The target is a SPOR domain-containing protein from Limnohabitans sp. Bal53. Its binding site lies mainly along a set of strands, bordered by loops and part of a helix, and mixes hydrophobic side chains with several arginines. The binder is a 122-residue nanobody, numbered sequentially rather than by an antibody scheme. Every structure and binding effect described here is computed, not measured.

Target sequence: MDSVAPAVSADPSRFDYPDDGRRRVIQVGVFVENSQARSLRQRLLRNGIATLVNVATVQGERSIRIRVGPFTKAAELQSKIDEIKAMGLDARVLTY

Starting nanobody: QVQLQESGGGLVQPGGSLRLSCSASGSLASMVEVGWYRQALGKQRELVANIDSDGITNYIDSVKGRFTISRDNAKNMVYLQMNSLKPEDTAVYFCNAERADRRNPGKRPLYWGQGTQVTVSS

Here is the predicted structure of the unmutated complex.
């Protein structure tokens, strides 16, 4: 299915993030905007995890990037990563 | 299924410029988002810039005004123009592409290139 991601020394989501003042968000995934994606957002909300989405249209079809954050405190970021992973979901961190 | 291949890295003096290219073996137009990440020695991989299918770009603060991302779907190419390079830009740069997942969860069509080294040194 997917290409192999380049190896870095450890799983990026397990890296200890510094308190450097940078803004970080967690991207849960990129999904076609359908009932399954809406159900995922509802599941996150039921678990206390508010989401933001960014919409893009690809070949006539609406897609959403489901994100959590932003975070500026490493402890809050890591706690939320752990919560999302415990739900069996991906937690890809974007640092701005 | 999709393979990404970077090129254009090298050694450059501070203040110099480089243009990175990323060739995709499949349809780039089907990707919701494409972008560039970098990893410096001893650091975690970080976003540099991305561009979505609607042409909306995002940059990390440290590169705003110096770097420009673009995509050419007809040629299946993604570019990163890097101007006013600084030693802190030294890293391996990776091309990345992501397609929407129709079937929740656990599997995502996320593609990475092998990386190209950029070294900014006097």
């Amino acid at each position: 299915m997917d290409s192999v991601a380049p190896a870095v020394s450890a799983d990026p989501s397990r890296f200890d993030y510094p308190d450097d003042g940078r803004r970080r968000v967690i991207q849960v995934g990129v999904f076609v905007e359908n009932s399954q994606a809406r159900s995922l957002r509802q599941r996150l909300l039921r678990n206390g995890i508010a989401t933001l989405v960014n919409v893009a249209t690809v070949q006539g079809e609406r897609s959403i990037r489901i994100r959590v954050g932003p975070f500026t405190k490493a402890a809050e970021l890591q706690s939320k990563i752990d919560e999302i992973k415990a739900m069996g979901l991906d937690a890809r961190v974007l640092t701005y | 299924q999709v393979q990404l291949q970077e090129s254009g890295g090298g050694l450059v003096q501070p203040g110099g410029s480089l243009r990175l290219s990323c060739s995709a073996s499949g349809s780039l137009a089907s990707m919701v988002e494409v972008g560039w990440y970098r990893q410096a020695l001893g650091k975690q991989r970080e976003l540099v810039a991305n561009i979505d299918s609607d042409g909306i770009t995002n940059y990390i603060d440290s590169v705003k005004g110096r770097f420009t991302i673009s995509r050419d779907n007809a040629k299946n190419m993604v570019y990163l123009q890097m101007n006013s390079l600084k030693p802190e830009d030294t890293a391996v740069y990776f091309c990345n592409a992501e397609r929407a997942d129709r079937r929740n969860p656990g599997k995502r069509p996320l593609y990475w290139g092998q990386g190209t080294q950029v070294t900014v040194s006097s």

Each variant is built on the incumbent, the best design so far, and compared with it.

## Variant 1: positions 52 and 54

The substitutions are D to Q at position 52 and D to T at position 54, in CDR2. Both aspartates touch target A56; D52 also pairs with target R65, and D54 hydrogen-bonds to the target backbone at T57. Predicted affinity is essentially unchanged, and the incumbent stays. Q52 only grazes R65 and T54 makes no lasting contact, so the aspartates appear dispensable.

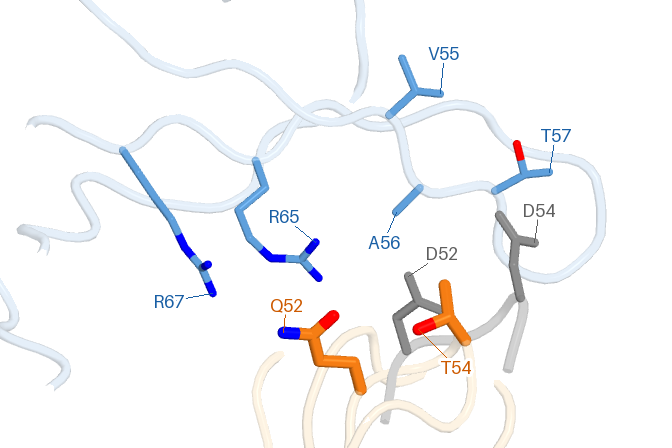
D to Q at 52 and D to T at 54 near target A56, T57 and R65, with old side chains gray, new ones orange and target residues blue. These views use one predicted model apiece and draw its polar contacts as dashes; the text follows the consensus of the predictions, so the two can differ.

## Variant 2: position 33

E to Y at position 33 replaces a CDR1 residue salt-bridged to target R65 and R67. Predicted binding is judged far worse. The variant cannot be placed reliably, probably because a bulky, neutral ring cannot balance the arginines' charge.

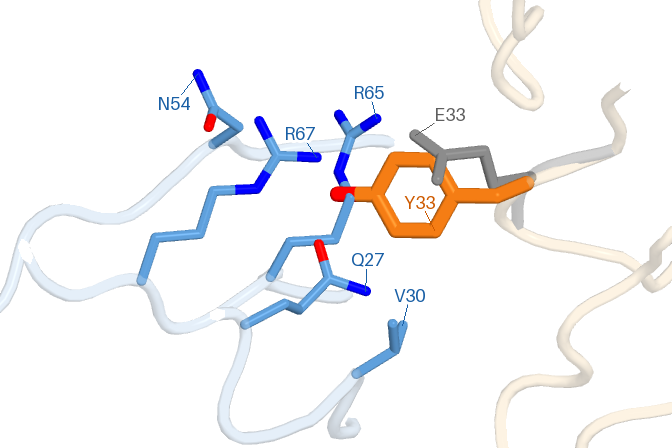
E to Y at 33, overlaid on the earlier pose, near target R65 and R67.

## Variant 3: position 109

P to K at position 109 changes a CDR3 residue with no persistent target contact. Introducing it is expected to raise binding, and the variant becomes the incumbent. K109 makes no lasting contact either. Binder V32 gains target R65 while binder Y37 loses target L94, which does not clearly explain the gain.

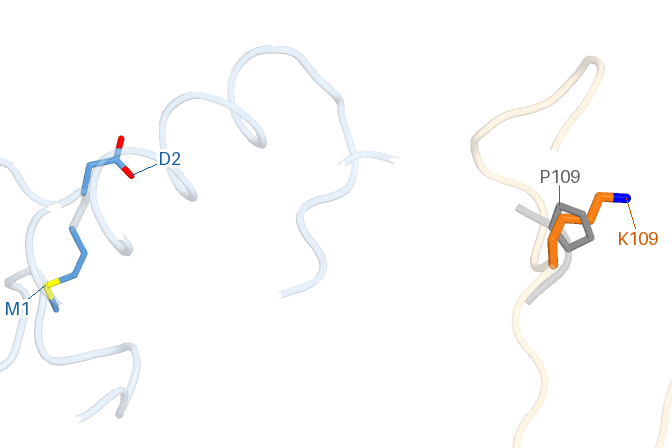
P to K at 109, with target M1 and D2.

## Variant 4: position 30

S to R at position 30 alters a CDR1 residue that grazes target V58 and Q59. The variant shows no appreciable change in predicted affinity and is not retained. Arginine makes the same marginal contacts, suggesting a peripheral position.

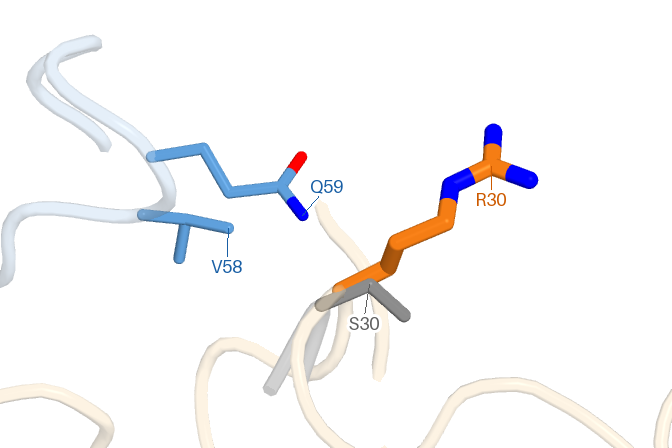
S to R at 30, near target V58 and Q59.

## Variant 5: positions 96 and 99

N to Q at position 96 accompanies R to I at position 99, in CDR3. In the incumbent, N96 lightly touches target R92, and R99 target V30. Computed binding is far worse, with no dependable placement. Such slight contacts do not explain the loss, and neither substitution is isolated.

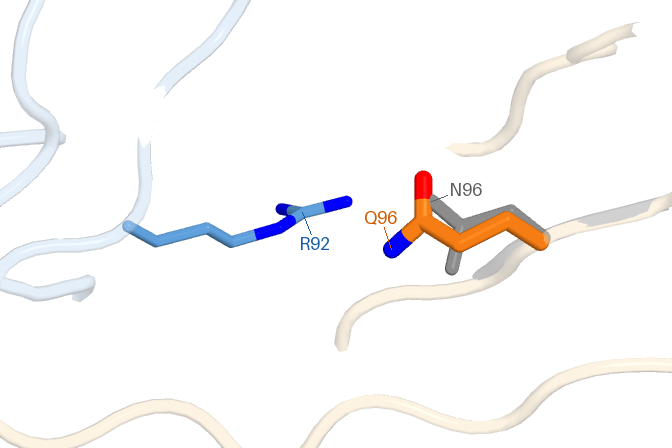
N to Q at 96, overlaid on the earlier pose, near target R92.

## Variant 6: position 110

L to H at position 110 replaces a CDR3 leucine resting against target R92. Introducing it is predicted to lower binding sharply. No reliable complex emerges; a rigid ring may fit poorly beside the arginine.

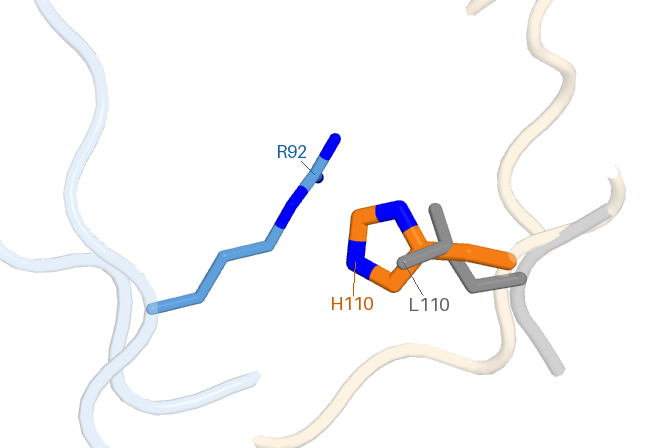
L to H at 110, overlaid on the earlier pose, near target R92.

## Variant 7: positions 27 and 110

S to Y at position 27 is combined with L to F at position 110. S27 grazes target Q59, while L110 lies against target R92. The variant shows a large loss of predicted affinity, and its placement is uncertain. A ring at 110 may again be responsible, although Y27 could contribute.

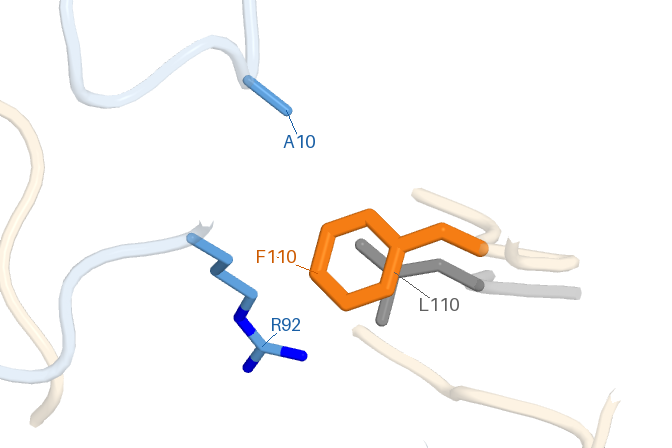
L to F at 110, with target A10 and R92.

## Variant 8: position 99

R to F at position 99 replaces an arginine that only brushes target V30. Predicted binding is judged far worse, without a trustworthy pose. Target contacts offer little explanation. Both hydrophobic replacements tried here accompany large losses, so R99 may support the shape of CDR3.

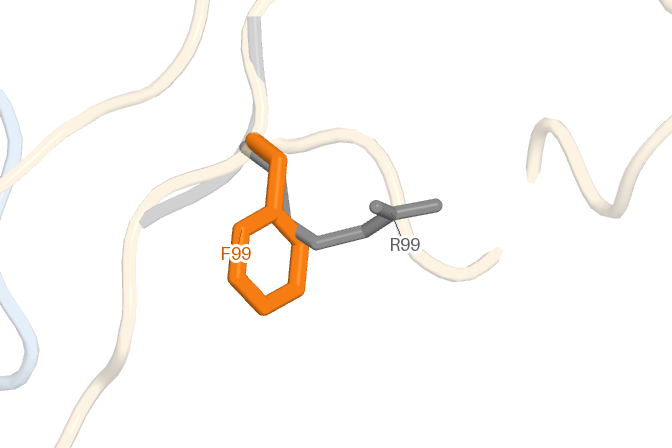
R to F at 99, overlaid on the earlier pose, with no target residue close enough to draw.

## Variant 9: position 98

E to I at position 98 removes a glutamate that hydrogen-bonds to target Q27, touches V30 and pairs with R92. Introducing it is expected to lower binding greatly. The complex becomes uncertain, plausibly because isoleucine can supply neither polar interaction.

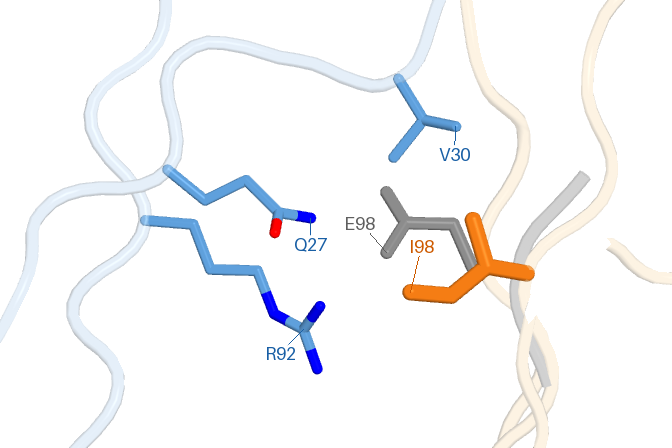
E to I at 98, overlaid on the earlier pose, near target Q27, V30 and R92.

## Variant 10: positions 58 and 101

The substitutions are N to D at position 58 and D to N at position 101. N58 has no persistent contact; D101 touches target F31 and forms backbone hydrogen bonds with target V30 and V32. The variant gains predicted affinity and becomes the incumbent.

N101 preserves those contacts, while D58 pairs with target R67 and both rests against and hydrogen-bonds to target Y96. Binder D61 gains a salt bridge to target R23, while binder E33 and D52 lose theirs to R67 and R65, respectively. The new contacts suggest a role for D58, but the pair shares the credit.

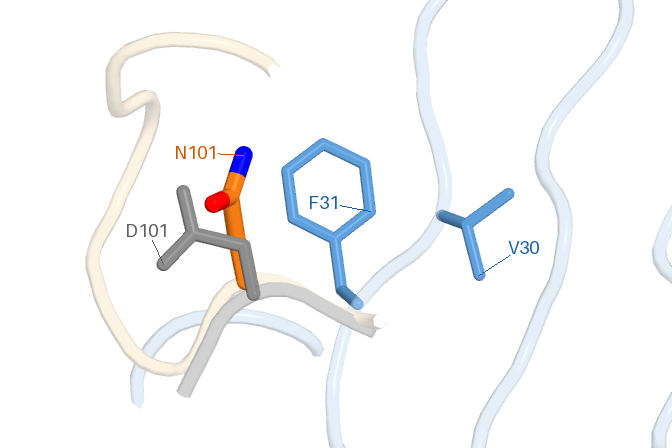
D to N at 101, near target V30 and F31.

## Variant 11: positions 53 and 102

S to D at position 53 accompanies R to T at position 102. S53 hydrogen-bonds to the target backbone at T57; R102 touches target V32, bonds to N34 through backbone and pairs with E61. Computed binding is far worse, with no reliable placement. Losing the E61 salt bridge is one possible cause, inseparable from the change at 53.

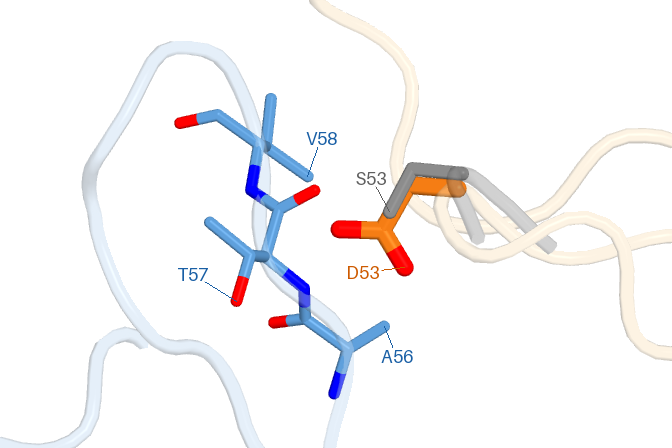
S to D at 53, overlaid on the earlier pose, near target A56, T57 and V58.

## Variant 12: position 58

D to T at position 58 replaces the partner of target R67 and Y96. Introducing it is predicted to lower binding sharply. T58 holds neither, the nanobody shifts, and binder L47 also loses Y96. The aspartate therefore appears to anchor this side of the interface.

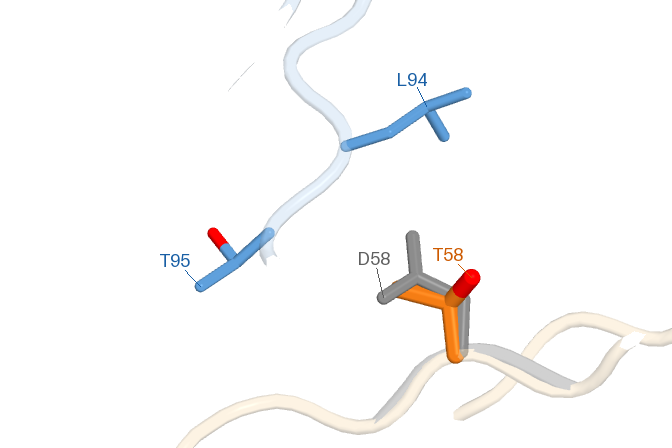
D to T at 58, with the old binder overlaid on the new pose, near target L94 and T95.

## Variant 13: positions 29 and 53

A to L at position 29 is paired with S to Y at position 53. A29 grazes target V58 and Q59, and S53 bonds to the T57 backbone. The variant shows a large loss of predicted affinity. L29 remains marginal, Y53 trades the hydrogen bond for contact with V58, and binder D52 and D54 lose target A56. Bulk at 53 may displace CDR2, though L29 is not excluded.

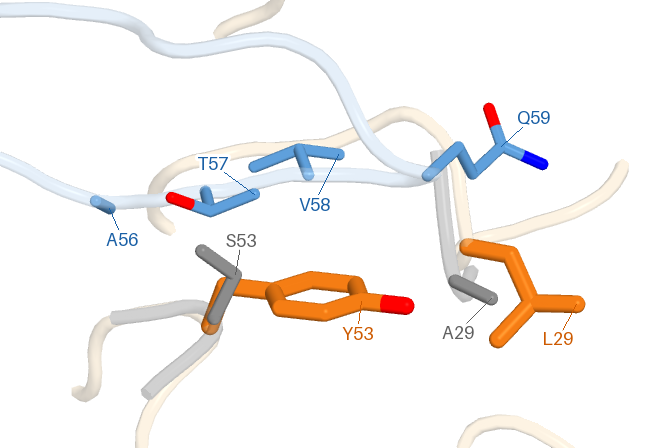
S to Y at 53 and A to L at 29, near target A56, T57, V58 and Q59.

## Variant 14: positions 101 and 108

N to Y at position 101 accompanies R to W at position 108. N101 touches target F31 and bonds to the backbone on either side; R108 pairs with target D90 and lies against R92. Predicted binding is judged far worse. Y101 retains its contacts whereas W108 holds none, which points to the lost salt bridge without proving it responsible.

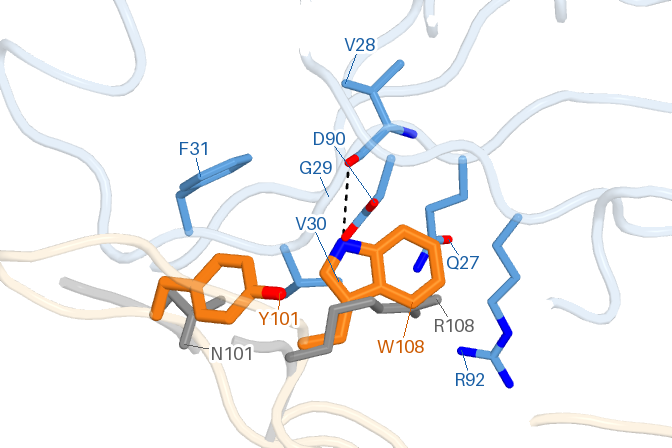
N to Y at 101 and R to W at 108, near target V30, F31, D90 and R92.

## Variant 15: positions 104 and 110

The substitutions are N to R at position 104 and L to V at position 110. N104 makes a backbone hydrogen bond with target Q36, and L110 now only grazes target R92. Introducing both should leave modelled binding intact; neither is retained. R104 merely brushes target F31 and V110 has no lasting contact, so the original contacts seem expendable.

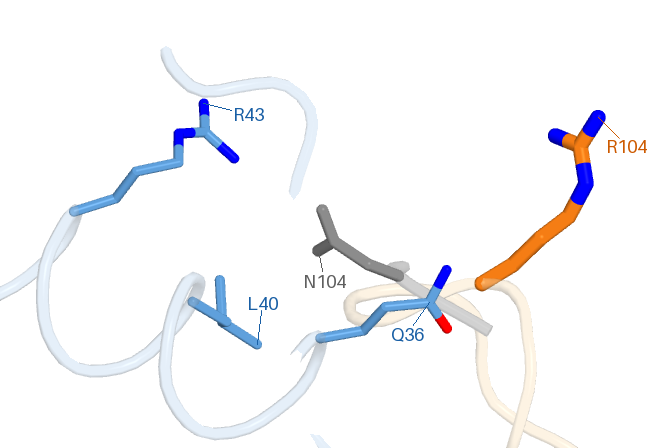
N to R at 104, with target Q36, L40 and R43.

## Variant 16: position 101

N to G at position 101 removes the side chain touching target F31. Predicted affinity is about the same, and the incumbent stays. Glycine loses F31 but keeps the backbone hydrogen bonds to target V30 and V32, suggesting that the main chain matters most here.

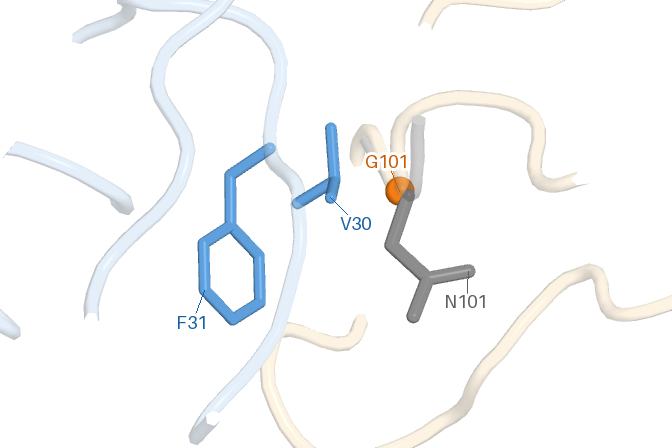
N to G at 101, near target V30 and F31.

## Variant 17: position 110

L to E at position 110 replaces the leucine grazing target R92. Computed binding is judged better, and this variant becomes the incumbent. E110 forms a salt bridge with R92, although binder Y37 loses its hydrogen bond to that arginine and binder E98 its bond to target Q27. A flexible acid probably complements R92 as leucine, valine and the rings cannot.

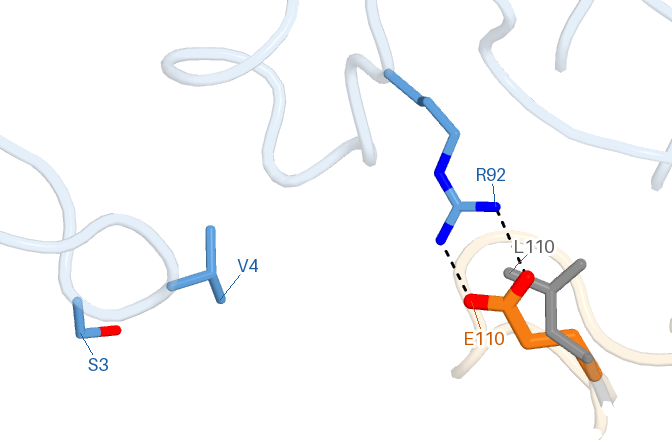
L to E at 110, with target S3, V4 and R92.

## Variant 18: position 52

D to F at position 52 replaces a residue now touching only target A56. Introducing it is expected to leave binding much as it was, so it is not retained. F52 spreads over target N54, V55, A56 and R65, but binder S53 loses its bond to target T57. These effects may cancel.

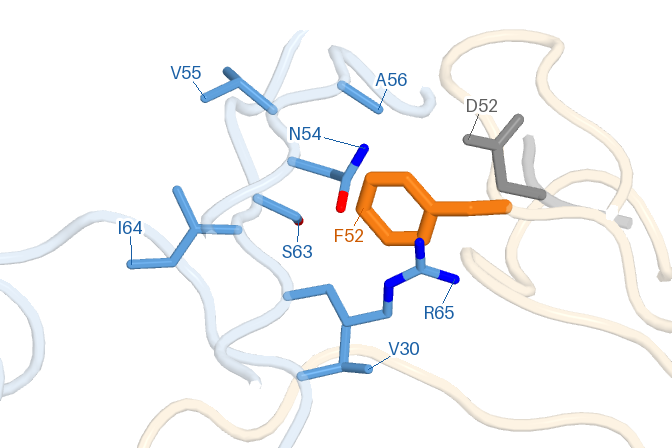
D to F at 52, near target N54, V55, A56 and R65.

## Variant 19: position 58

D to R at position 58 reverses the charge engaging target R67 and Y96. The variant shows a large loss of predicted affinity. R58 only brushes Y96, the nanobody shifts, and binder E46 loses its salt bridge to target R22. As with threonine, losing the acid probably explains much, and repulsion from R67 may add to it.

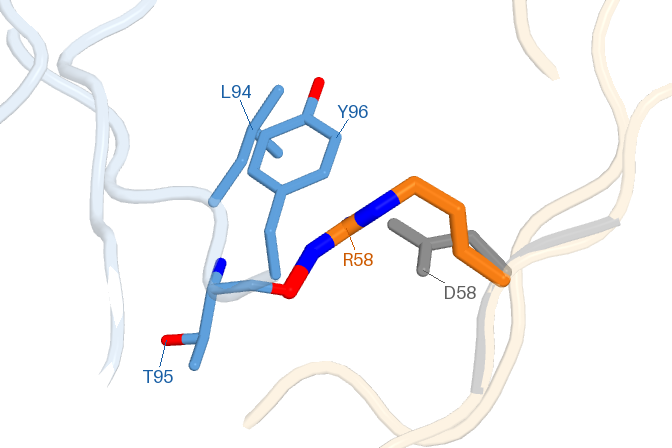
D to R at 58, with the old binder overlaid on the new pose, near target L94, T95 and Y96.

## The resulting design

The best design is variant 17, which carries P to K at position 109, N to D at position 58, D to N at position 101 and L to E at position 110. Its interface is confidently modelled, and its predicted binding is far better than that of the starting nanobody.

Final sequence: QVQLQESGGGLVQPGGSLRLSCSASGSLASMVEVGWYRQALGKQRELVANIDSDGITDYIDSVKGRFTISRDNAKNMVYLQMNSLKPEDTAVYFCNAERANRRNPGKRKEYWGQGTQVTVSS

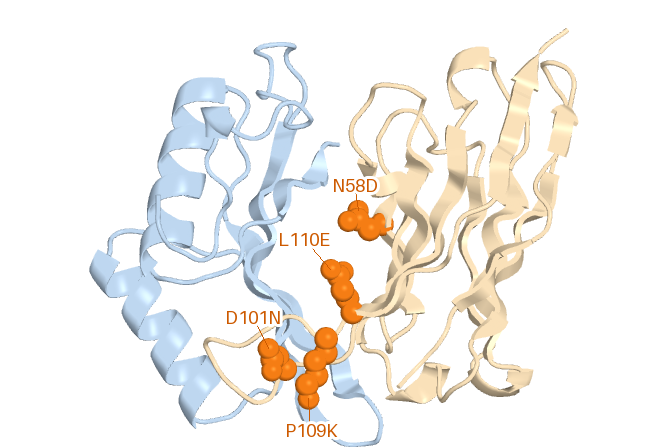
The final complex, with the target pale blue, the binder pale orange and side chains that differ from the start as orange spheres.

The predictions favor a binder that meets this target's arginines with acids: E33 at target R65, D58 at target R67 and Y96, and E110 at target R92. They also favor keeping binder E98, beside target V30, and binder R99, despite its scant contact. On evidence from paired substitutions only, they favor a small S53 at target T57, and basic R102 and R108 opposite target E61 and D90.

Binder position 101 appears to need its backbone hydrogen bonds more than a particular side chain. Binder V32 and A100 cover the patch around target V30, and binder L47 and I60 lie against target Y96, though none of these four was varied. Binder positions 30, 52, 54 and 104 tolerate the changes tried. The predictions argue against replacing the acids at 33, 58 or 98, against hydrophobic residues at 99, and against rings at 110.